# Antibody interface review: Nostocaceae flagellin

The target is flagellin from Nostocaceae, possibly a single domain of it: MAEPTLAAVFGANATQDANTLTISKADLTGLTASANNTAESLLVAIILQAKLSLNATNFDSNIDQSIVVDTGYTSFITRGTDNTGYRTDQLTVSLSKVDTNSTINPDNY

The starting antibody Fv, numbered sequentially along each chain: VH: EVQLQQSGPELVKPGASVKISCKASGYTFTDYTMNWVKQSHGKNLEWIGLINPGNGGTRYNQKFKGKATLTVDKSSRTAYMELLSLTSEDSAVYYCARYPQYPNDEDVWGAGTTVTVSS VL: DIQMTQTTSSLSASLGDRVTISCRASQDIDKRLHWYQQKPDGTVNLLIFYSSDLQSGVPSRFSGSGSGTDYSLTISNLEQEDIATYFCQQNESIPLTFGGGTKLEIK

Predicted complex (target, then binder):
Amino acid sequence: MAEPTLAAVFGANATQDANTLTISKADLTGLTASANNTAESLLVAIILQAKLSLNATNFDSNIDQSIVVDTGYTSFITRGTDNTGYRTDQLTVSLSKVDTNSTINPDNY
Amino acid sequence: EVQLQQSGPELVKPGASVKISCKASGYTFTDYTMNWVKQSHGKNLEWIGLINPGNGGTRYNQKFKGKATLTVDKSSRTAYMELLSLTSEDSAVYYCARYPQYPNDEDVWGAGTTVTVSS
Amino acid sequence: DIQMTQTTSSLSASLGDRVTISCRASQDIDKRLHWYQQKPDGTVNLLIFYSSDLQSGVPSRFSGSGSGTDYSLTISNLEQEDIATYFCQQNESIPLTFGGGTKLEIK
Repeated sequence: MAEPTLAAVFGANATQDANTLTISKADLTGLTASANNTAESLLVAIILQAKLSLNATNFDSNIDQSIVVDTGYTSFITRGTDNTGYRTDQLTVSLSKVDTNSTINPDNY
Repeated sequence: EVQLQQSGPELVKPGASVKISCKASGYTFTDYTMNWVKQSHGKNLEWIGLINPGNGGTRYNQKFKGKATLTVDKSSRTAYMELLSLTSEDSAVYYCARYPQYPNDEDVWGAGTTVTVSS
Repeated sequence: DIQMTQTTSSLSASLGDRVTISCRASQDIDKRLHWYQQKPDGTVNLLIFYSSDLQSGVPSRFSGSGSGTDYSLTISNLEQEDIATYFCQQNESIPLTFGGGTKLEIK
């Protein structure tokens, strides 16, 4: 088994070099790409793209996968002075590593 | 331990109103919405609505607008539901519930309050 | 409003059996489908959320599956404590709606 690939996690045209990670917005399923996408819209698109490969089924069959992205419980709340109704969708990210360290360090995954 | 303690059974006449309570313990009351559910004939479950105790905001199932009014008292950690203009169709068991909102939350339901509307 | 249908209102089965309870939504709910257990004493517990995810503390003999409009709950190796009524619920949109319930009895 092998580390999940850039293409599997970030989309078919994802590349990197020593200084940059490049992700093609066109590869991010569900995103309408534009020069003016908000930062939050892009983060959601990246997480949803990663979720396609970093799932529990693949984790169970690949010891080299450290990350699982799952859907959590949806809730309904009110916010603001007008008590506007909101739907809160939850995504969870589980980070698994050999039990030798108590801190989250990106280099260990 | 998270608990929801509901008020006792109510026997009421048609046309009257009733207010039932749900007292929360074991968690920060204002961090979670409180939901209310009707169970008719020991089977049919219907979501009535929710209230955010932090700001008093509510969302209702349209079917229950004008029938149910949800309120809270933050100081006593108690949610209330008032049912108006009671008919035999309102005879049911009414639950309060704290649904999961954050990772690893448990769901918590009250034991139910039986409302019987008799002519 | 999204209607939830459980066509089987009651089931009778033996200890150790495997049963499947079905639930259908009137429109695609994208796996926002949950299974609740209501014991004879009225106690309600969440078993399964998001179609197939097991709630913490729930025995692994419970499992869920489905997508789109068609969902199911499977209980393997039935035990006496599984005597209950099982409800599906969608939380894709307000109002939250429940199926009519399936009462499980053990002979």

Every structure and every change in binding described here was computed, and none was measured.

## CDR-H2, CDR-H3 and the VL loops

Round 1 introduced VH p.Gly56Met and VH p.Pro103Arg. Gly56, in CDR-H2, had no stable contact with the target, while Pro103, in CDR-H3, rested against target Gln90. The pair was predicted to be tolerated, and the starting design remained the reference, the best design so far.

Met56 only grazed target Asn83. Arg103 formed a salt bridge with target Asp70, lay against Thr92 and hydrogen-bonded to the backbone of Thr71, while its own backbone bonded to Gln90. VH Gln101 lost its bond to that same glutamine, and VL Leu46 lost touch with target Tyr73, so gains and losses may have cancelled.

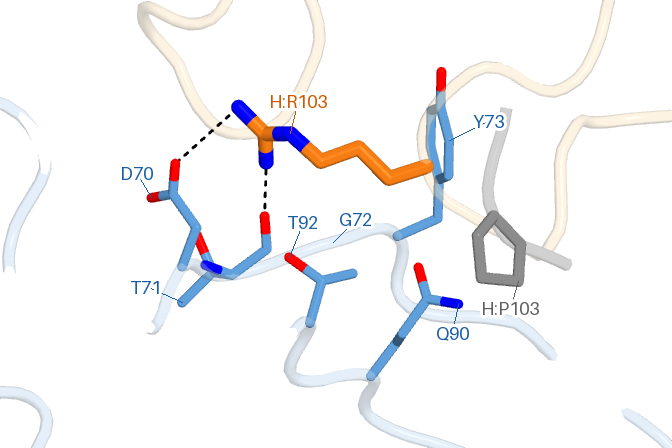
VH p.Pro103Arg near target Asp70, Thr71, Gln90 and Thr92, with the old side chain gray, the new one orange and target residues blue. Throughout, dashed lines are the polar contacts of just the one model drawn; only those that persist from model to model count as bonds in the text.

Round 2 combined VH p.Arg59Ser with VL p.Tyr50Trp. Arg59, in CDR-H2, lay along target Thr78 and Gly85 and hydrogen-bonded to the backbone of Tyr86. Tyr50, in CDR-L2, leaned on target Thr71. By the model, this variant was less likely to bind, and it could not be placed reliably. Serine was probably too short to replace arginine, though the larger ring at VL 50 may also have contributed.

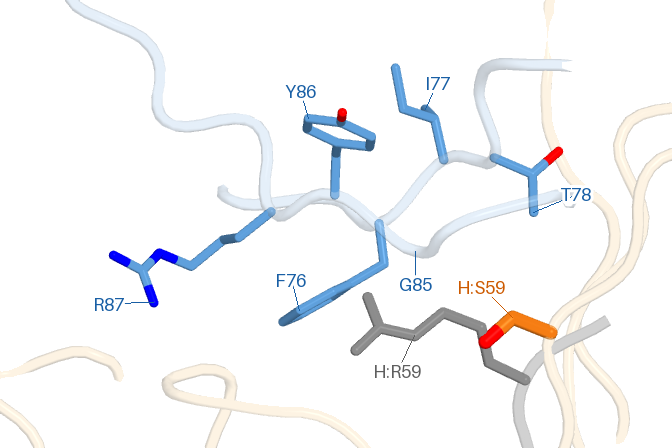
VH p.Arg59Ser with target Thr78, Gly85 and Tyr86.

In round 3, VL p.Tyr50Arg replaced the ring beside target Thr71, and VL p.Leu96Ala shortened a CDR-L3 residue that touched target Phe76. Together they were predicted to impair binding. No dependable structure emerged, but alanine would offer Phe76 less nonpolar surface, and a flexible, charged arginine might substitute poorly for tyrosine. The two effects could not be separated.

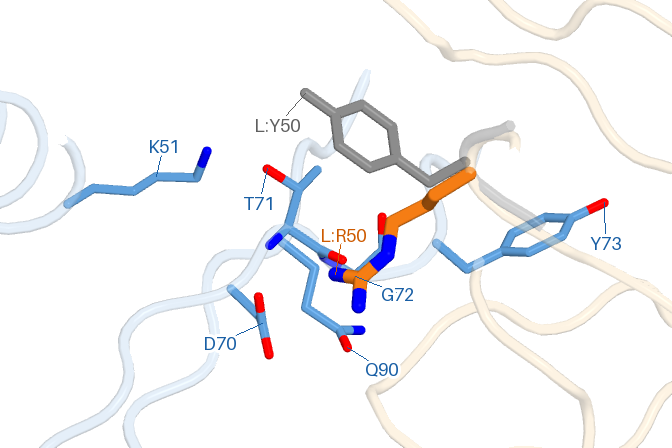
VL p.Tyr50Arg, laid onto the earlier design's pose, near target Asp70, Thr71 and Gly72.

## CDR-H3 and VL position 50

Round 4 tested VH p.Gln101Tyr alone, at a CDR-H3 residue whose backbone hydrogen-bonded to target Gln90. It performed about as well as the reference in silico and was not kept.

The backbone bond survived, and the new ring met target Ser75, Ile77 and Thr88. However, VH Asn55 and Arg59 lost hydrogen bonds to target Thr78 and Tyr86, respectively, and VL Leu46 left target Tyr73. These losses may have offset the added packing.

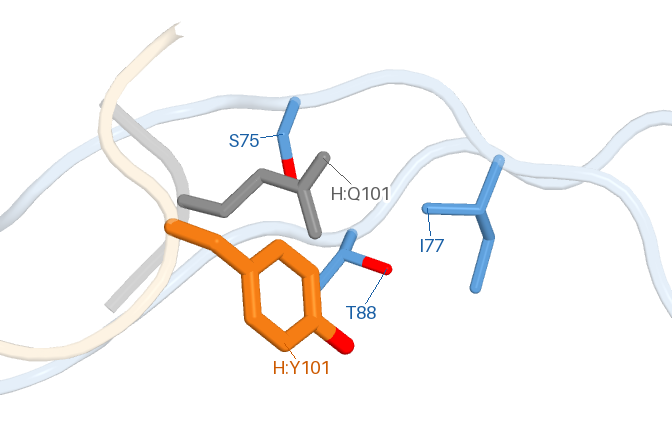
VH p.Gln101Tyr among target Ser75, Ile77 and Thr88.

Round 5 paired VH p.Tyr102Trp with VL p.Ile94Ser. Tyr102 only brushed target Gln90, whereas Ile94, in CDR-L3, sat against target Phe76. The combination was predicted to be damaging, and its placement was uncertain. A small, polar serine seemed a poor partner for a phenyl ring, although tryptophan could also have disturbed CDR-H3.

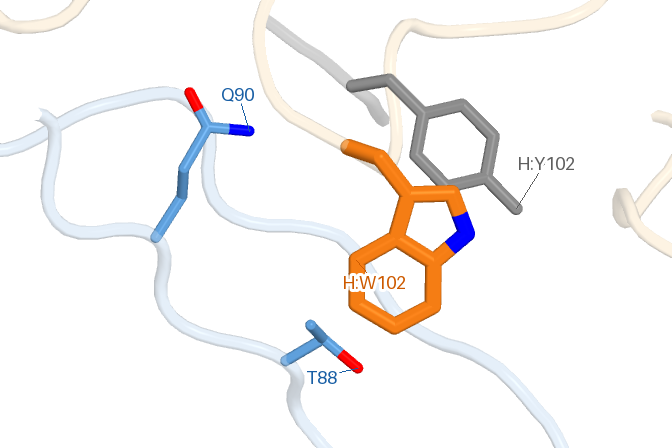
VH p.Tyr102Trp beside target Thr88 and Gln90.

Round 6 changed only the residue resting on target Thr71, with VL p.Tyr50Leu. Predicted binding was essentially unchanged, so the reference stood. Leucine contacted target Gly72 instead, while VH Thr33, Arg59 and Pro103 each gave up a contact. An aromatic ring was apparently not essential here in the starting design.

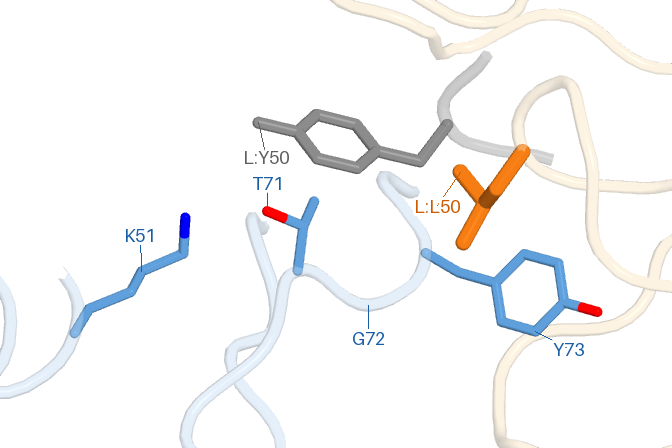
VL p.Tyr50Leu near target Thr71, Gly72 and Tyr73.

VH p.Pro103Leu, in round 7, replaced the proline that lay against target Gln90. The mutation was predicted to be tolerated, without displacing the reference. Leucine reached target Thr92, and VL Leu46 again lost target Tyr73. Together with round 1, this suggested that CDR-H3 did not depend on proline's rigidity at this position.

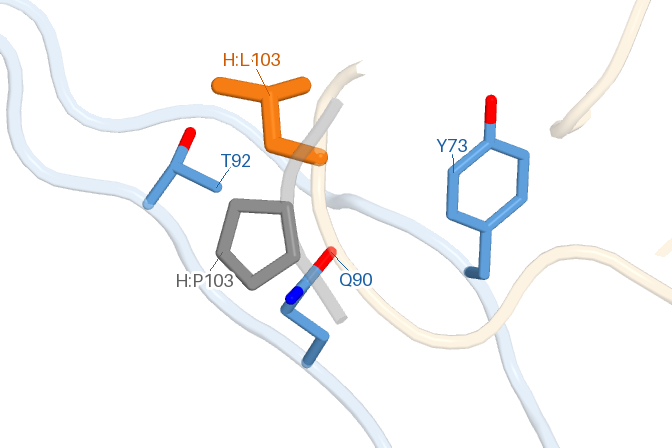
VH p.Pro103Leu with target Tyr73, Gln90 and Thr92.

## Around target Phe76 and Ile77

Round 8 made VH p.Thr33Ala and VH p.Leu50Phe. Thr33, in CDR-H1, touched target Ile77, and Leu50, in CDR-H2, touched target Phe76. The variant underperformed in silico and gave no trustworthy pose. Alanine may have left a gap beside Ile77, or phenylalanine may have crowded Phe76, which VL Ile94 and Leu96 also contacted.

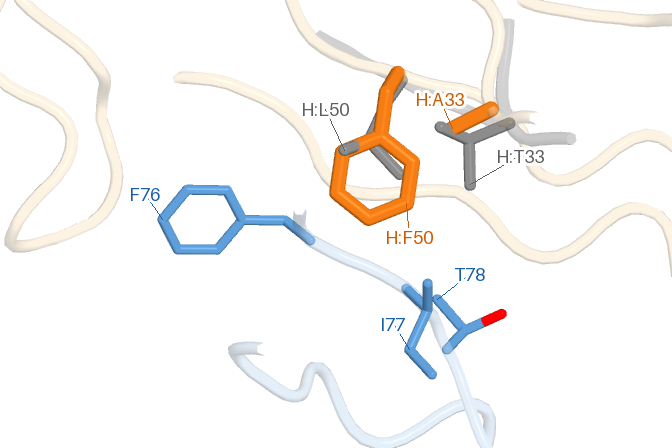
VH p.Leu50Phe and p.Thr33Ala facing target Phe76, Ile77 and Thr78.

Round 9 altered the neighbour of target Ile77 on its own, through VH p.Thr33Asp. The model rated this design less likely to bind and could not position it with confidence. Aspartate lacks threonine's methyl group and would bring a charge against a hydrocarbon side chain, a plausible reason for the decline.

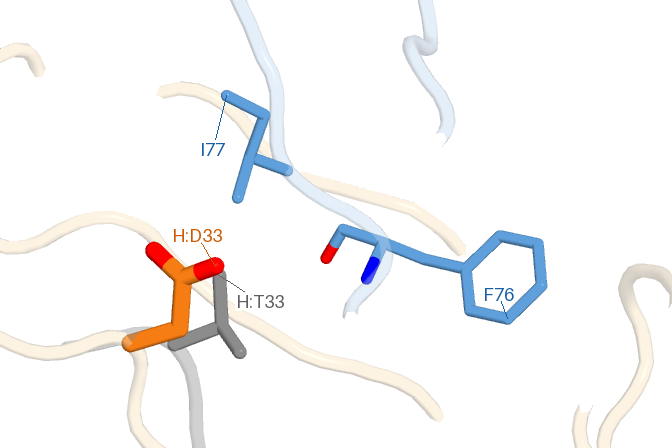
VH p.Thr33Asp beside target Phe76 and Ile77.

Round 10 brought two CDR-L3 mutations, VL p.Asn91Tyr and VL p.Ile94Val. Asn91 hydrogen-bonded to the backbone of target Thr74, and Ile94 contacted target Phe76. Binding was predicted to be impaired, with no clear arrangement of the complex. Valine removed only one carbon, whereas tyrosine put a bulky ring in place of a short amide, making it the likelier, though unproven, cause.

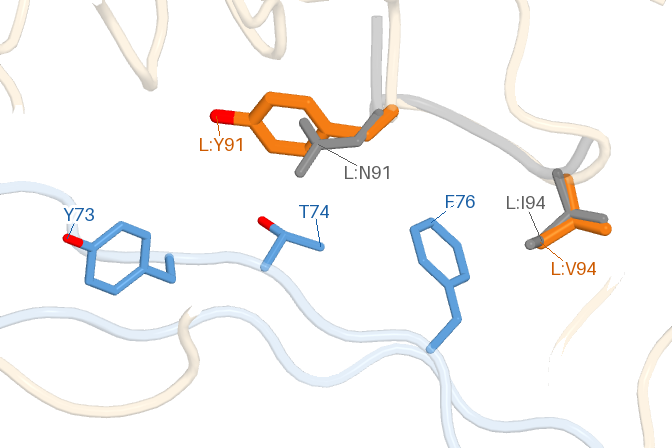
VL p.Asn91Tyr and p.Ile94Val with target Tyr73, Thr74 and Phe76.

In round 11, CDR-H2 received VH p.Leu50Trp and VH p.Asn52Thr. Leu50 adjoined target Phe76, and Asn52 hydrogen-bonded to both the backbone and side chain of target Thr78. These mutations were predicted to be damaging, and the pose was unresolved. Threonine may not have reproduced the amide's bonds. Both aromatic replacements of Leu50 had now accompanied a decline, consistent with limited room, although neither was tested alone.

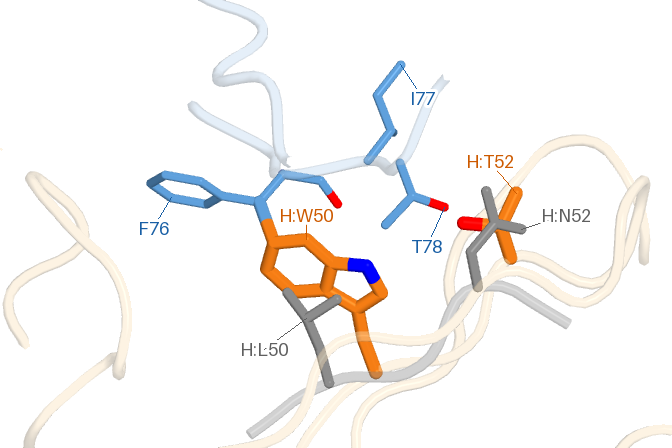
VH p.Leu50Trp and p.Asn52Thr against target Phe76, Ile77 and Thr78.

Round 12 tried VL p.Ser93Tyr, at a CDR-L3 residue that made only glancing contact with target Phe76. It underperformed the reference in silico, again without a reliable structure. So slight a contact did not explain the result; the ring may have crowded the interface or shifted the loop.

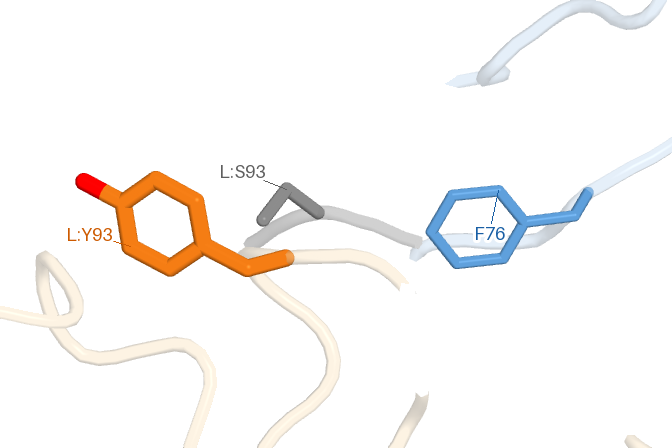
VL p.Ser93Tyr near target Phe76.

## The target strand from Asp70 to Ser75

Round 13 joined VH p.Pro103Lys to VL p.Asn91Ala, changing the proline beside target Gln90 and the asparagine bonded to the target Thr74 backbone. The result was less likely to bind, by the model, and its pose remained doubtful. Because VH 103 had accepted arginine and leucine, suspicion fell mainly on VL 91. Both larger and smaller replacements there had accompanied declines, pointing to the amide's hydrogen bond.

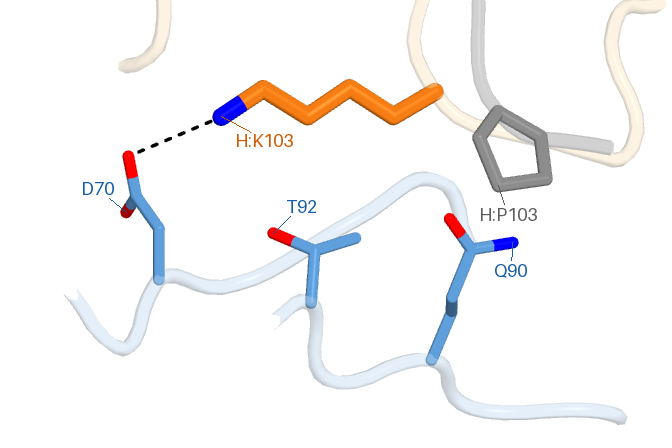
VH p.Pro103Lys near target Asp70, Gln90 and Thr92.

Round 14 tested VL p.Phe49Trp, in the framework just before CDR-L2, where phenylalanine lay over target Gly72 and Tyr73. The mutation was predicted to improve binding, and this design became the reference.

Tryptophan kept the same partners, while VL Leu46 lost its contact with target Tyr73. No new partner accounted for the gain. Glycine leaves the strand's backbone exposed, however, and the broader indole may have covered it and the adjacent tyrosine more fully.

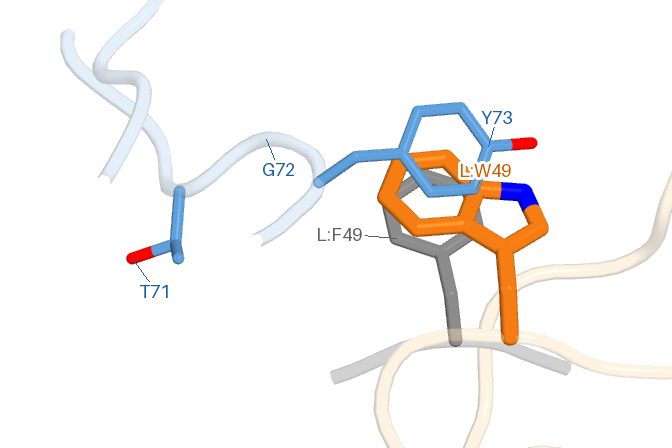
VL p.Phe49Trp over target Thr71, Gly72 and Tyr73.

Round 15 added VL p.Tyr50Met to the new reference, in which Tyr50 both touched and hydrogen-bonded to target Thr71. Methionine was predicted to be damaging, and no firm pose was found. Its flexible side chain could not have made the same bond. Leucine had been tolerated without that bond, but beside VL Phe49, so shape or the new neighbour may have mattered too.

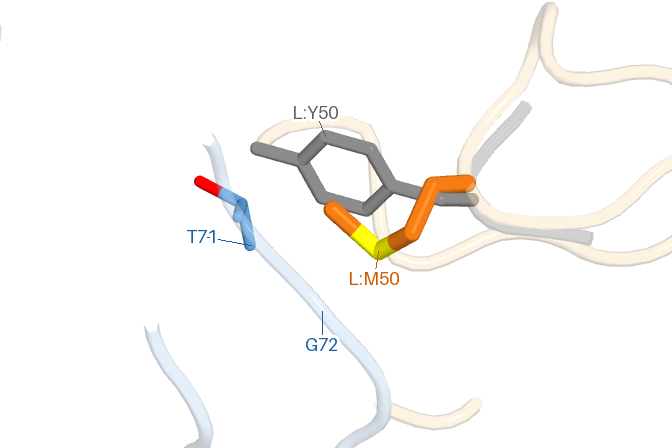
VL p.Tyr50Met with target Thr71 and Gly72.

Round 16 combined VL p.Tyr50Ile and VL p.Ile94Leu, at the residues contacting target Thr71 and Phe76, respectively. This variant underperformed in silico and could not be modelled convincingly on the target. Loss of the tyrosine was a plausible cause after round 15, but leucine's different branching might also have fitted Phe76 less well.

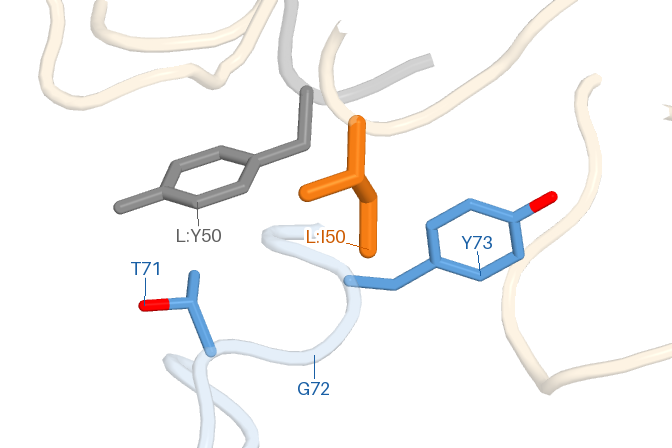
VL p.Tyr50Ile near target Thr71, Gly72 and Tyr73.

Round 17 introduced VL p.Asp53Lys and VL p.Ile94Val. Asp53, in CDR-L2, had no lasting contact with the target, and Ile94 rested on target Phe76. The pair was predicted to be advantageous, and both mutations joined VL Trp49 in the reference.

Lys53 formed a salt bridge with target Asp70, and Val94 preserved the Phe76 contact. Replacing a negative charge with a positive one near an acidic residue was the most natural explanation, although it was not isolated. Valine's acceptance here also strengthened the case against VL Tyr91 in round 10.

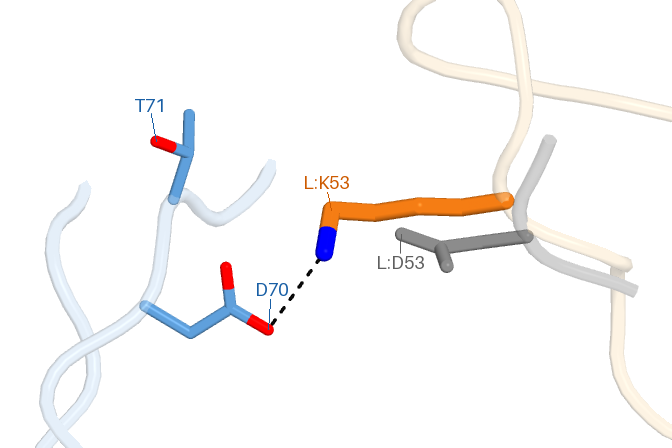
VL p.Asp53Lys facing target Asp70 and Thr71.

Round 18 made VH p.Gln101Tyr and VH p.Asn104Gly, both in CDR-H3. In the reference, Gln101 touched target Ser75 and bonded through its backbone to target Gln90, while Asn104 had no consistent target contact. The variant outperformed the reference in silico, and both mutations were kept.

Tyr101 retained those interactions and also lay against Gln90, and VL Trp49 extended its contact to target Thr71. Gly104 made no steady contact. Since the same tyrosine had been neutral in round 4, glycine may have let the loop settle around it, or the intervening VL mutations may have changed its setting.

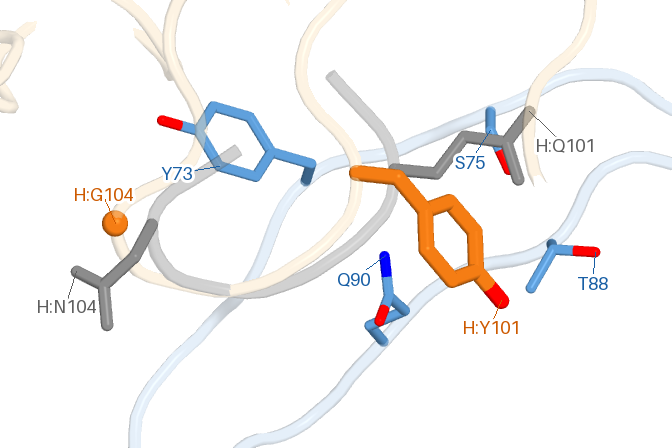
VH p.Gln101Tyr and p.Asn104Gly with target Tyr73, Ser75, Thr88 and Gln90.

## What the target asks of a binder

The best design came from round 18 and carried VH p.Gln101Tyr and p.Asn104Gly with VL p.Phe49Trp, p.Asp53Lys and p.Ile94Val. By the model, it was far more likely to bind than the starting design, although confidence in its interface was only moderate.

Its sequence was: VH: EVQLQQSGPELVKPGASVKISCKASGYTFTDYTMNWVKQSHGKNLEWIGLINPGNGGTRYNQKFKGKATLTVDKSSRTAYMELLSLTSEDSAVYYCARYPYYPGDEDVWGAGTTVTVSS VL: DIQMTQTTSSLSASLGDRVTISCRASQDIDKRLHWYQQKPDGTVNLLIWYSSKLQSGVPSRFSGSGSGTDYSLTISNLEQEDIATYFCQQNESVPLTFGGGTKLEIK

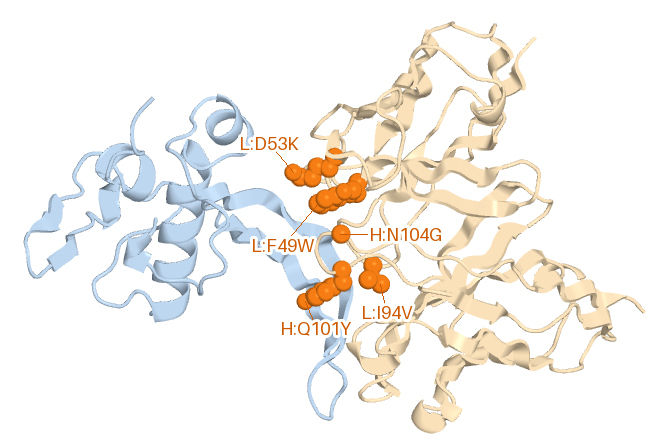
The whole final complex, with the target pale blue, the binder pale orange and side chains that differ from the start as orange spheres.

The predictions favored broad aromatic cover of target Thr71 to Tyr73, supplied by VL Trp49 and Tyr50, with VH Pro100 also against Tyr73. They favored a positive charge at VL 53 facing target Asp70, and tyrosine at VH 101 over target Ser75 and Gln90 with glycine at VH 104, though each gain came from a pair of mutations. Target Phe76 appeared best suited by medium-sized aliphatic residues: VH Leu50, VL Val94 and VL Leu96.

Polar anchors completed the modelled interface. VL Asn91 bonded to the target Thr74 backbone, VH Asn55 to target Thr78, and VH Arg59 to the target Tyr86 backbone. VL Arg32 and Glu92 formed salt bridges with target Asp89 and Arg87, respectively, and were never varied.

The clearest predicted liabilities, each tested alone, were aspartate at VH 33, tyrosine at VL 93 and methionine at VL 50 beside Trp49. Paired mutations argued more tentatively against aromatic bulk at VH 50, very small residues at VL 94 or 96, and replacing VH Asn52, VH Arg59 or VL Asn91. Overall, the predictions favored preserving the fit around target Phe76 while adding aromatic surface and complementary charge along target Asp70 to Ser75.